Target, peptide deformylase: MSIRRVRIIGDPVLRTPAEEVKEVTKELIELRQDLIDTMLEANGLGLAANQIGVLKKVAVINVEEIGVGKGIKVLVNPVVIFVEDTQNEEEGCLSIPGLYAELERPYFVKVEALEFKGKKLKPVTIEAEDLYARALLHEIDHLNGILFVDRMEEERRRILLARWQEERKRSLL

Starting nanobody: EVQLVESGGGVVQPGGSLRLSCVASRIGFGIKYMAWYRQTPGNQRDWLATILSADKTYYADSVKGRFTVSRDNAKNTVYLQMNSLRPEDTALYYCRDINLLYWGQGTLVTVSS

Co-folded model of the target and the binder:
Amino acid sequence: MSIRRVRIIGDPVLRTPAEEVKEVTKELIELRQDLIDTMLEANGLGLAANQIGVLKKVAVINVEEIGVGKGIKVLVNPVVIFVEDTQNEEEGCLSIPGLYAELERPYFVKVEALEFKGKKLKPVTIEAEDLYARALLHEIDHLNGILFVDRMEEERRRILLARWQEERKRSLL
Amino acid sequence: EVQLVESGGGVVQPGGSLRLSCVASRIGFGIKYMAWYRQTPGNQRDWLATILSADKTYYADSVKGRFTVSRDNAKNTVYLQMNSLRPEDTALYYCRDINLLYWGQGTLVTVSS
């Protein structure tokens, strides 16, 4: 069990695409547990390995809290293969603490990934909608070095980040 | 910024009922993806129920059939109706916005004779 430091916007690791997992190693099993522990400690809905400084395509989502599964879903090498419809809801990120903004996302998504079956990785196809779709897309973006603000129009992103930076400066005084 | 305020806690006899409310401070946001938790001293918070944007609801096994989560969008409020209360339901009850990662401050429920 290990709680890792959640990386904040400005850290280059958040902008670096992660590498695919090729095999199950001791390090991968430790990463899985570190992600789960760190997500729960931070009260997050999901967490990607990039957010704890590890460039492997692994993410976790609290599917129990969303009501679409039991426990914590661990996703390895997830890839979006289909999207449909749209939703427009506020989104936030543990790596940009205190910034919340509306973001248009697909309403429905299909994701192909690997999941653990014991000590082996097994293919899975995930169909998700609503909040689960948003969470999947958010975490997959992290694994590709993309922050949710990058999906916004450039001027809007610039204004939001400037306001967020100013608020952080004031709270540090 | 969203603030969540729980209310409706109190003291009730076993077998009784209570209705908790969670009011979000921002009209138009803050109640689409909501969960209820409870916590006893020295323990982790336990997930109880979730309500999603289409009023889809989910419950932990320990409360299914006794607790009901609902939403009133006009009042920007989420409710937890608790029936057939037991002494082991005594806890501090929290609402949480699971999309924006906010917690309320909690409301105390005490079930005792």

The site on the target was rich in acidic residues. It took in helical E64, E65, I66 and L131, strand residues including E89, E90 and E129, and loop residues including N43, G44, G67, Y100 and D130. Numbering ran sequentially along each chain, without an antibody scheme. Nothing was measured in the lab: every structure and every outcome was computed. Each variant was built on the baseline, the best design up to that point, and all swaps were in the binder.

The first variant was F29K+K32N+A54Y+L100N. Binder F29 had rested on target E90 and E102, K32 had formed a salt bridge with target E89, and A54 had no steady contact. Binder L100 had lain against target E90, E91 and Y100, with a backbone hydrogen bond to the last. Predicted binding was reduced. No reliable pose emerged, and the lost charge pair and hydrophobic packing were both possible causes.

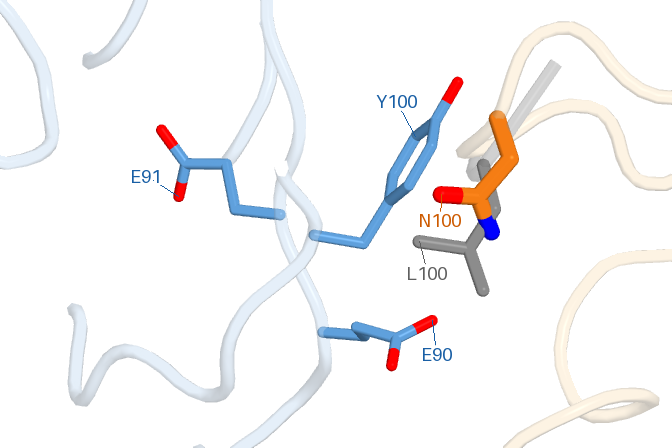
Binder L100N is shown with target E90, E91 and Y100, with the old side chain gray, the new one orange and target residues blue. Dashes in these pictures mark polar contacts in a single prediction; the text goes by what most predictions agree on, which may be fewer bonds.

A54N+R96H+L100Y+Y102I changed two of the same positions and two more in CDR3. Binder R96 had paired with target E65 and hydrogen-bonded to the target N43 backbone, while binder Y102 had leaned on target Y100. The calculation strongly disfavored this set. Its placement was uncertain; histidine, shorter than arginine and mostly neutral, probably could not keep the salt bridge.

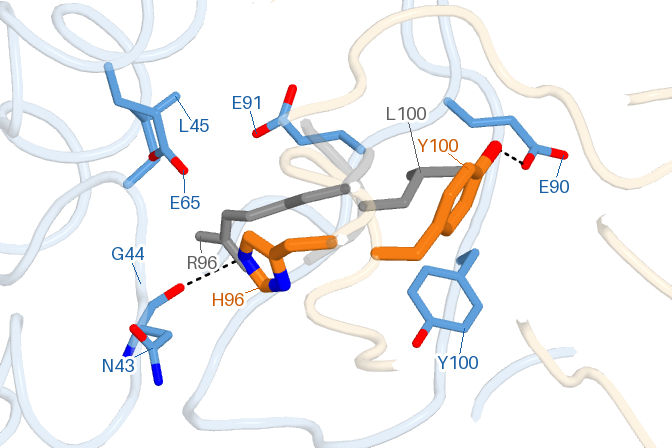
Binder L100Y and R96H are shown with target N43, E65, E90, E91 and Y100.

F29Y+I31L altered CDR1, where binder F29 touched target E90 and E102 and I31 had no stable partner. Predicted binding improved, and both swaps were carried forward. Neither new residue held a steady contact, but binder K56 gained a salt bridge to target E129, suggesting an indirect effect.

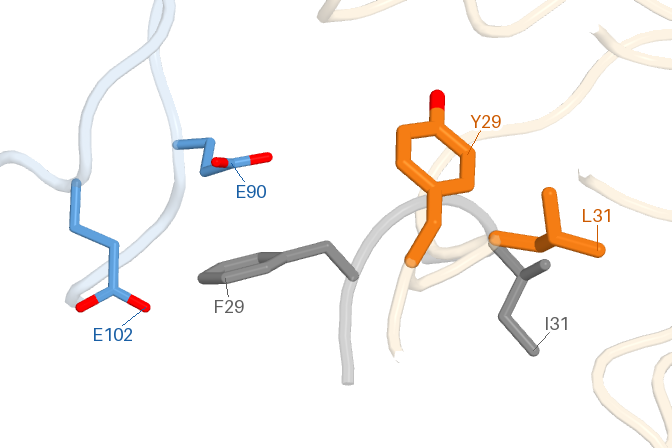
Binder F29Y and I31L are shown with target E90 and E102.

Next came Y33L+T50F+N99K+L101M. Binder Y33 had packed against target E89, D130 and L131 and hydrogen-bonded to D130. Binder T50 and N99 had bonded to the backbone of target E65 and E90 respectively, and binder L101 had touched target G44 and L94. The combination was predicted to be very damaging. It gave no dependable pose, perhaps because three hydrogen-bonding side chains were replaced at once.

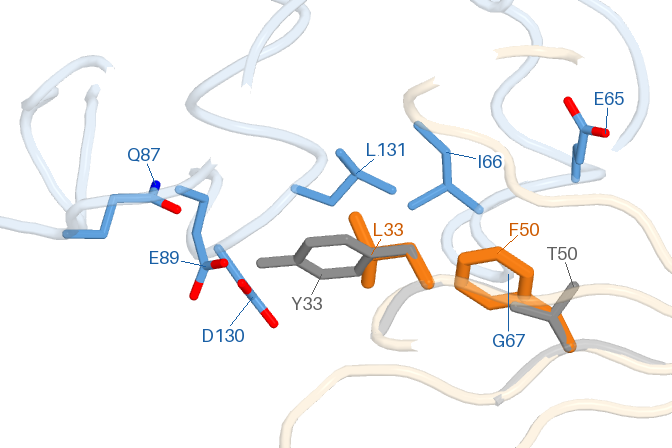
Binder Y33L and T50F are overlaid on the baseline pose near target E65, E89, D130 and L131.

Y33F+Y58E+R96M+Y102M removed the binder groups that bonded to target D130 and E65 at positions 33 and 96. Binder Y58 had covered target G67, and Y102 had only grazed target Y100. Predicted binding fell sharply, and the model could not place the binder with confidence. Removing a positive charge and adding a negative one likely suited this acidic surface poorly.

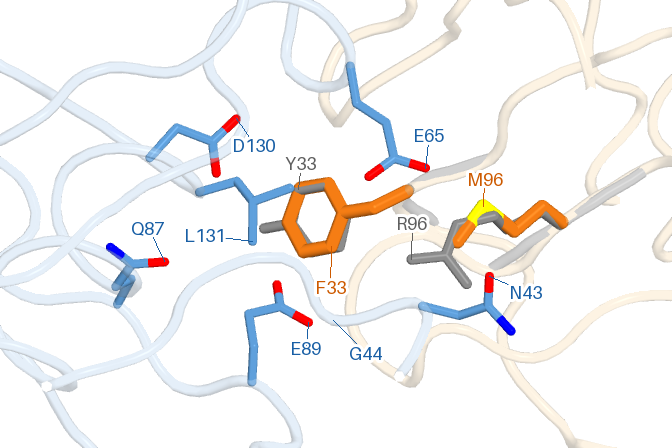
Binder Y33F and R96M are overlaid on the baseline pose near target N43, E65, D130 and L131.

In G28S+K32P+N99S+L101Q, binder G28 had no steady contact. Binder K32 had paired with target E89, N99 had met target E90 and L131, and L101 had met target G44 and L94. These swaps were expected to hurt badly. No clear pose resulted; proline removed a charge and may also have distorted CDR1.

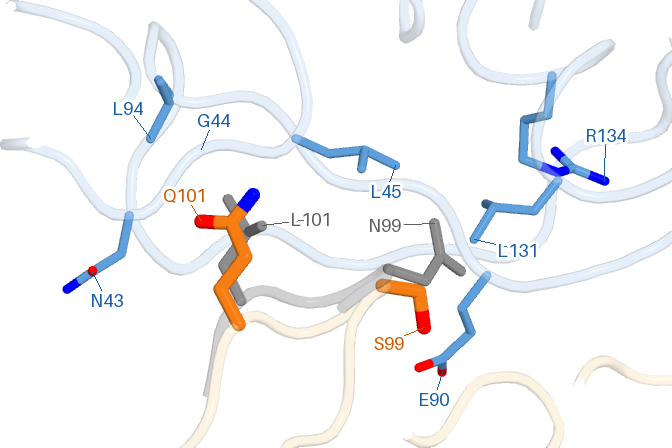
Binder L101Q and N99S are shown with target G44, E90, L94 and L131.

Y33F+Y58F+L101F+Y102H put different rings at binder positions facing target D130, G67, G44 and Y100, in that order. The calculation heavily disfavored it. With no trustworthy pose, the missing Y33 hydroxyl and the added bulk at 101 remained only suspects.

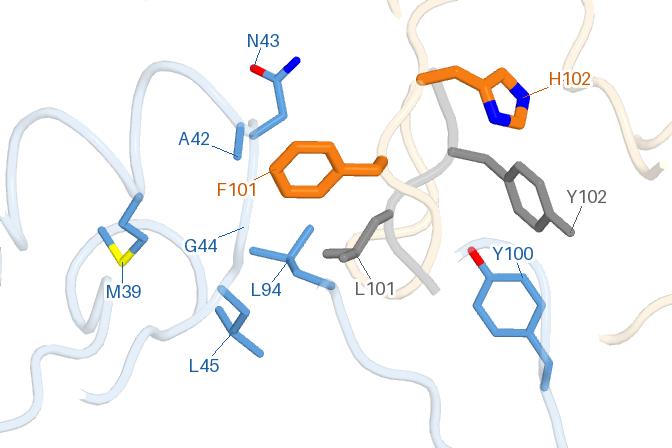
Binder L101F and Y102H are overlaid on the baseline pose near target N43, G44, L94 and Y100.

Y58L+L100F replaced the binder ring on target G67 and the binder leucine against target E90 and Y100. Predicted binding was greatly reduced, and the pose was unresolved. Leucine may have covered the glycine poorly, or phenylalanine may have crowded its neighbors.

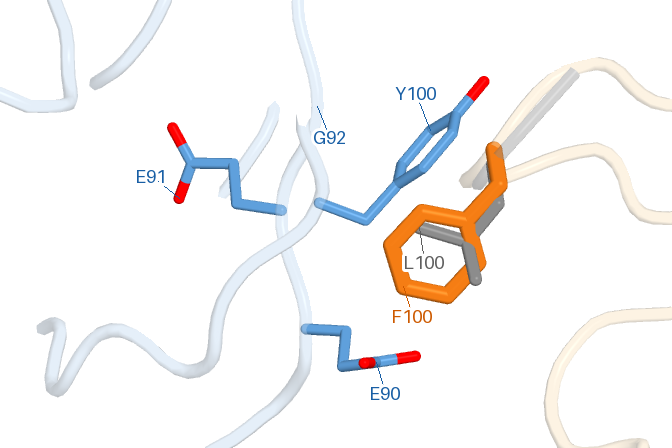
Binder L100F is overlaid on the baseline pose near target E90, E91, G92 and Y100.

G30R changed a CDR1 glycine that had no lasting contact with the target. It was predicted to be advantageous and joined the baseline. The arginine found no steady partner either, and binder R96 stopped packing against target N43, so contacts did not explain the gain. Long-range attraction to the acidic site or a stiffer loop may have contributed.

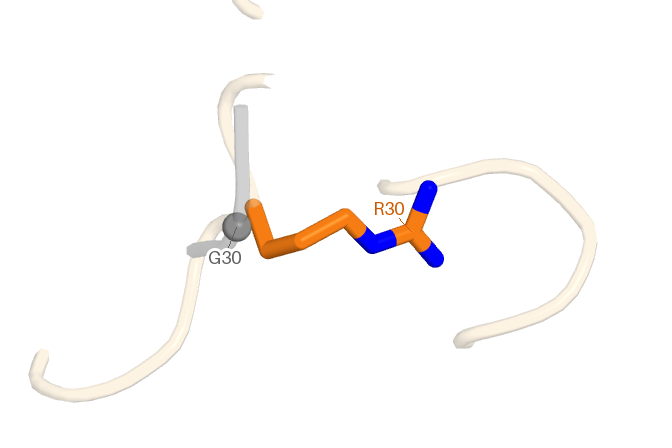
Binder G30R is shown with no target residue close enough to draw.

L52Y+Y58F+I98L+L101G followed. Binder L52 had just brushed target I66, D130 and L131, and Y58 had lain on target G67. Binder I98 had contacted target E65 and L131, and L101 target G44 and L94. The calculation favored the set, and all four swaps were kept. Binder Y52 now packed against all three of its neighbors and hydrogen-bonded to the target I66 backbone, while F58 stayed on target G67. Binder L98 lost target L131, G101 only skimmed target N43, and binder S53 moved its hydrogen bond from target D130 to E89. Better filling at 52 plausibly outweighed the losses, though this variant alone could not show that.

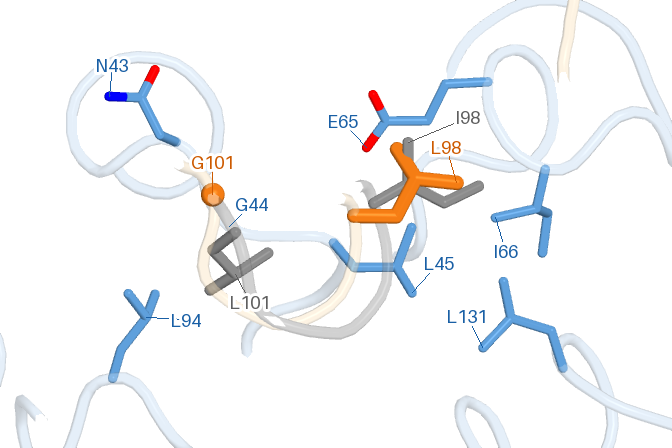
Binder I98L and L101G are shown with target G44, E65, L94 and L131.

Y52F removed only the hydroxyl from the binder ring that bonded to the target I66 backbone. This was predicted to be highly damaging. No convincing pose remained, suggesting that a ring here needed its polar anchor.

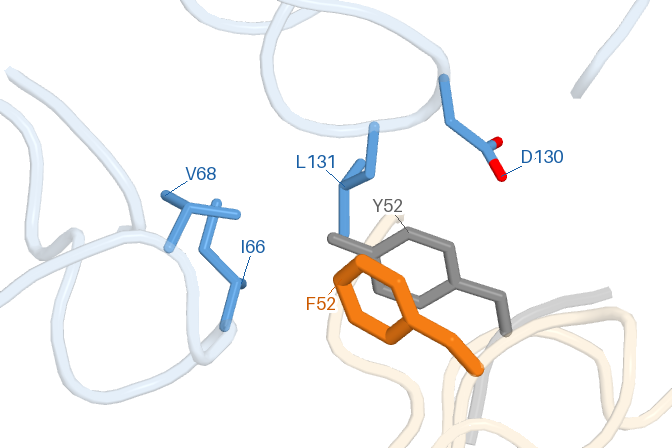
Binder Y52F is shown with target I66, V68, D130 and L131.

Y33Q replaced the binder tyrosine lying against target E89, D130 and L131. Predicted binding dropped steeply, with no settled pose. Glutamine can donate hydrogen bonds, but it probably lacked the reach and flat packing surface of tyrosine.

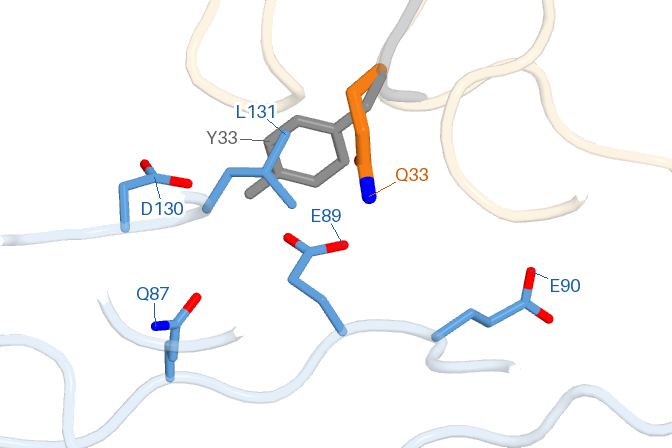
Binder Y33Q is overlaid on the baseline pose near target E89, D130 and L131.

Y33L+R96L put leucines where the binder had bonded to target D130, N43 and E65. The pair was expected to hurt severely. The binder could not be placed reliably, consistent with nonpolar side chains leaving those polar groups without partners.

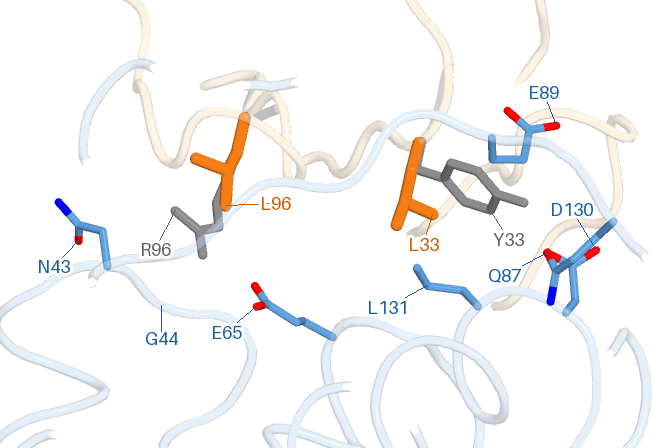
Binder Y33L and R96L are overlaid on the baseline pose near target N43, E65, D130 and L131.

L98I restored the starting residue where the binder's leucine touched only target E65. Predicted binding improved, and this became the baseline. Isoleucine reached target L131 again, as did binder N99. Binder L100 regained its backbone hydrogen bond to target Y100, and binder Y102 packed on that ring, although S53 lost its bond to target E89. The beta-branched side chain seemed to seat CDR3 better.

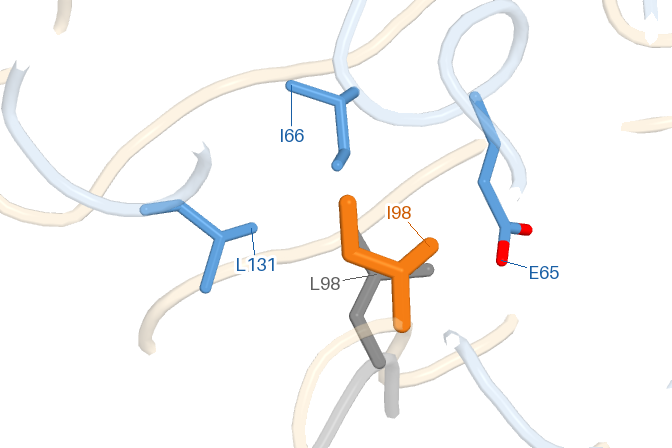
Binder L98I is shown with target E65, I66 and L131.

Y52M+R96P replaced two binder residues that hydrogen-bonded to the target backbone, at I66 and N43, the second also pairing with target E65. The calculation strongly disfavored it. The pose shifted: methionine lay on target E129 and D130, proline had no steady contact, and binder Y33 lost its bond to target D130. New bonds to the target backbone at E65, I66 and G67 apparently did not compensate.

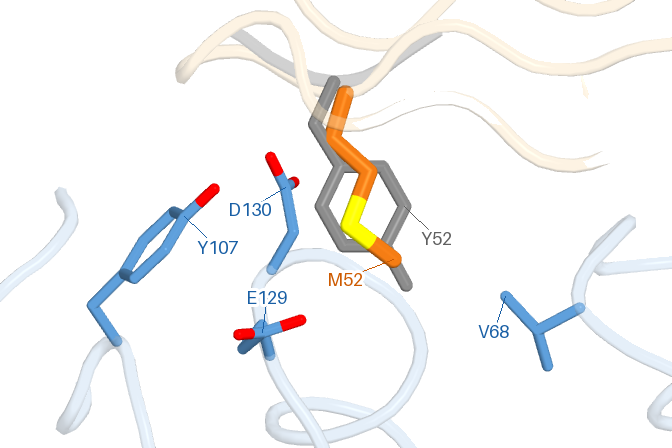
Binder Y52M is shown near target V68, Y107, E129 and D130, with the old binder overlaid on the new pose.

Y52L returned the starting leucine in place of the binder ring against target I66, D130 and L131. Predicted binding was reduced. Leucine hardly reached those residues, and both the bond to target I66 and the one from binder L100 to target Y100 disappeared. This supported a real contribution from tyrosine. The loss was milder than with phenylalanine, perhaps because the smaller side chain avoided burying a ring against unpaired polar groups.

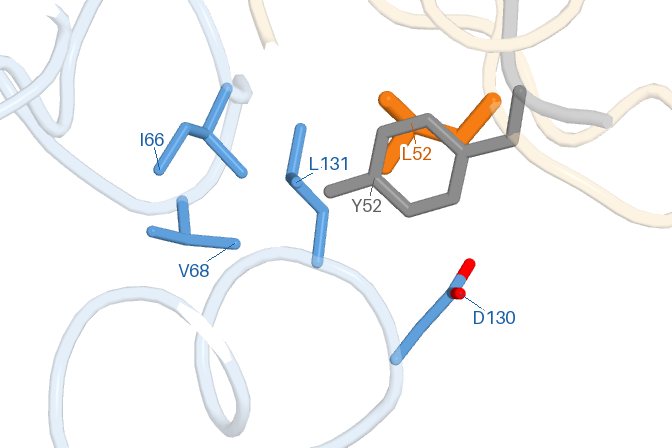
Binder Y52L is shown with target I66, V68, D130 and L131.

F58G removed the binder ring covering target G67. It was predicted to be very damaging. Position 58 lost contact, binder W47 came off target G67, and binder Y52 and W103 lost hydrogen bonds to target I66 and N43. A few contacts appeared elsewhere, including a salt bridge from binder R26 to target E90, but the ring had probably been bracing this side of the interface.

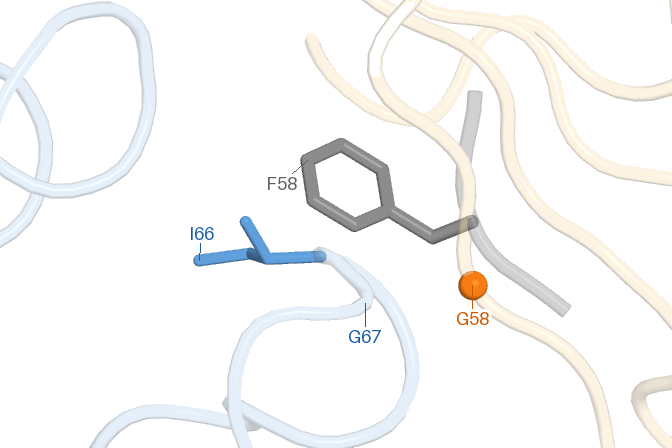
Binder F58G is shown with target I66 and G67.

The best design overall was the baseline reached with L98I, which differed from the start by F29Y+G30R+I31L+L52Y+Y58F+L101G. Its predicted binding was far better than the start's, and its interface was modelled with confidence.

Final nanobody: EVQLVESGGGVVQPGGSLRLSCVASRIGYRLKYMAWYRQTPGNQRDWLATIYSADKTFYADSVKGRFTVSRDNAKNTVYLQMNSLRPEDTALYYCRDINLGYWGQGTLVTVSS

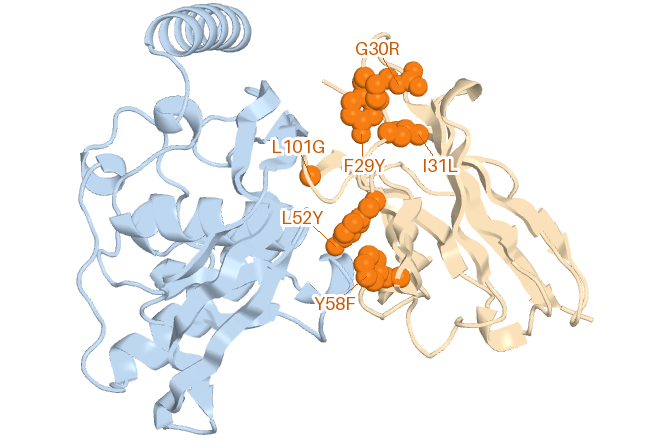
The final complex is shown with the target pale blue, the binder pale orange and side chains that differ from the start as orange spheres.

For this target, the predictions favored tyrosines at binder positions 33 and 52, both packing on target D130 and L131, with hydrogen bonds to D130 and the I66 backbone respectively. They also favored an aromatic ring at 58 over target G67, and isoleucine rather than leucine at 98 against target E65 and L131. Binder K32, K56 and R96 supplied positive partners for target E89, E129 and E65, though none was tested alone. Binder Y37, W47 and T50 surrounded target E65, N99 and L100 held the target backbone at E90 and Y100, and W103 met target N43. A side chain at 101 appeared dispensable, and arginine at 30 was favored without a steady contact. The clearest things to avoid were replacing either key tyrosine and stripping the ring from 58; every variant that changed binder K32, R96, N99 or L100 was also disfavored, though always alongside other swaps.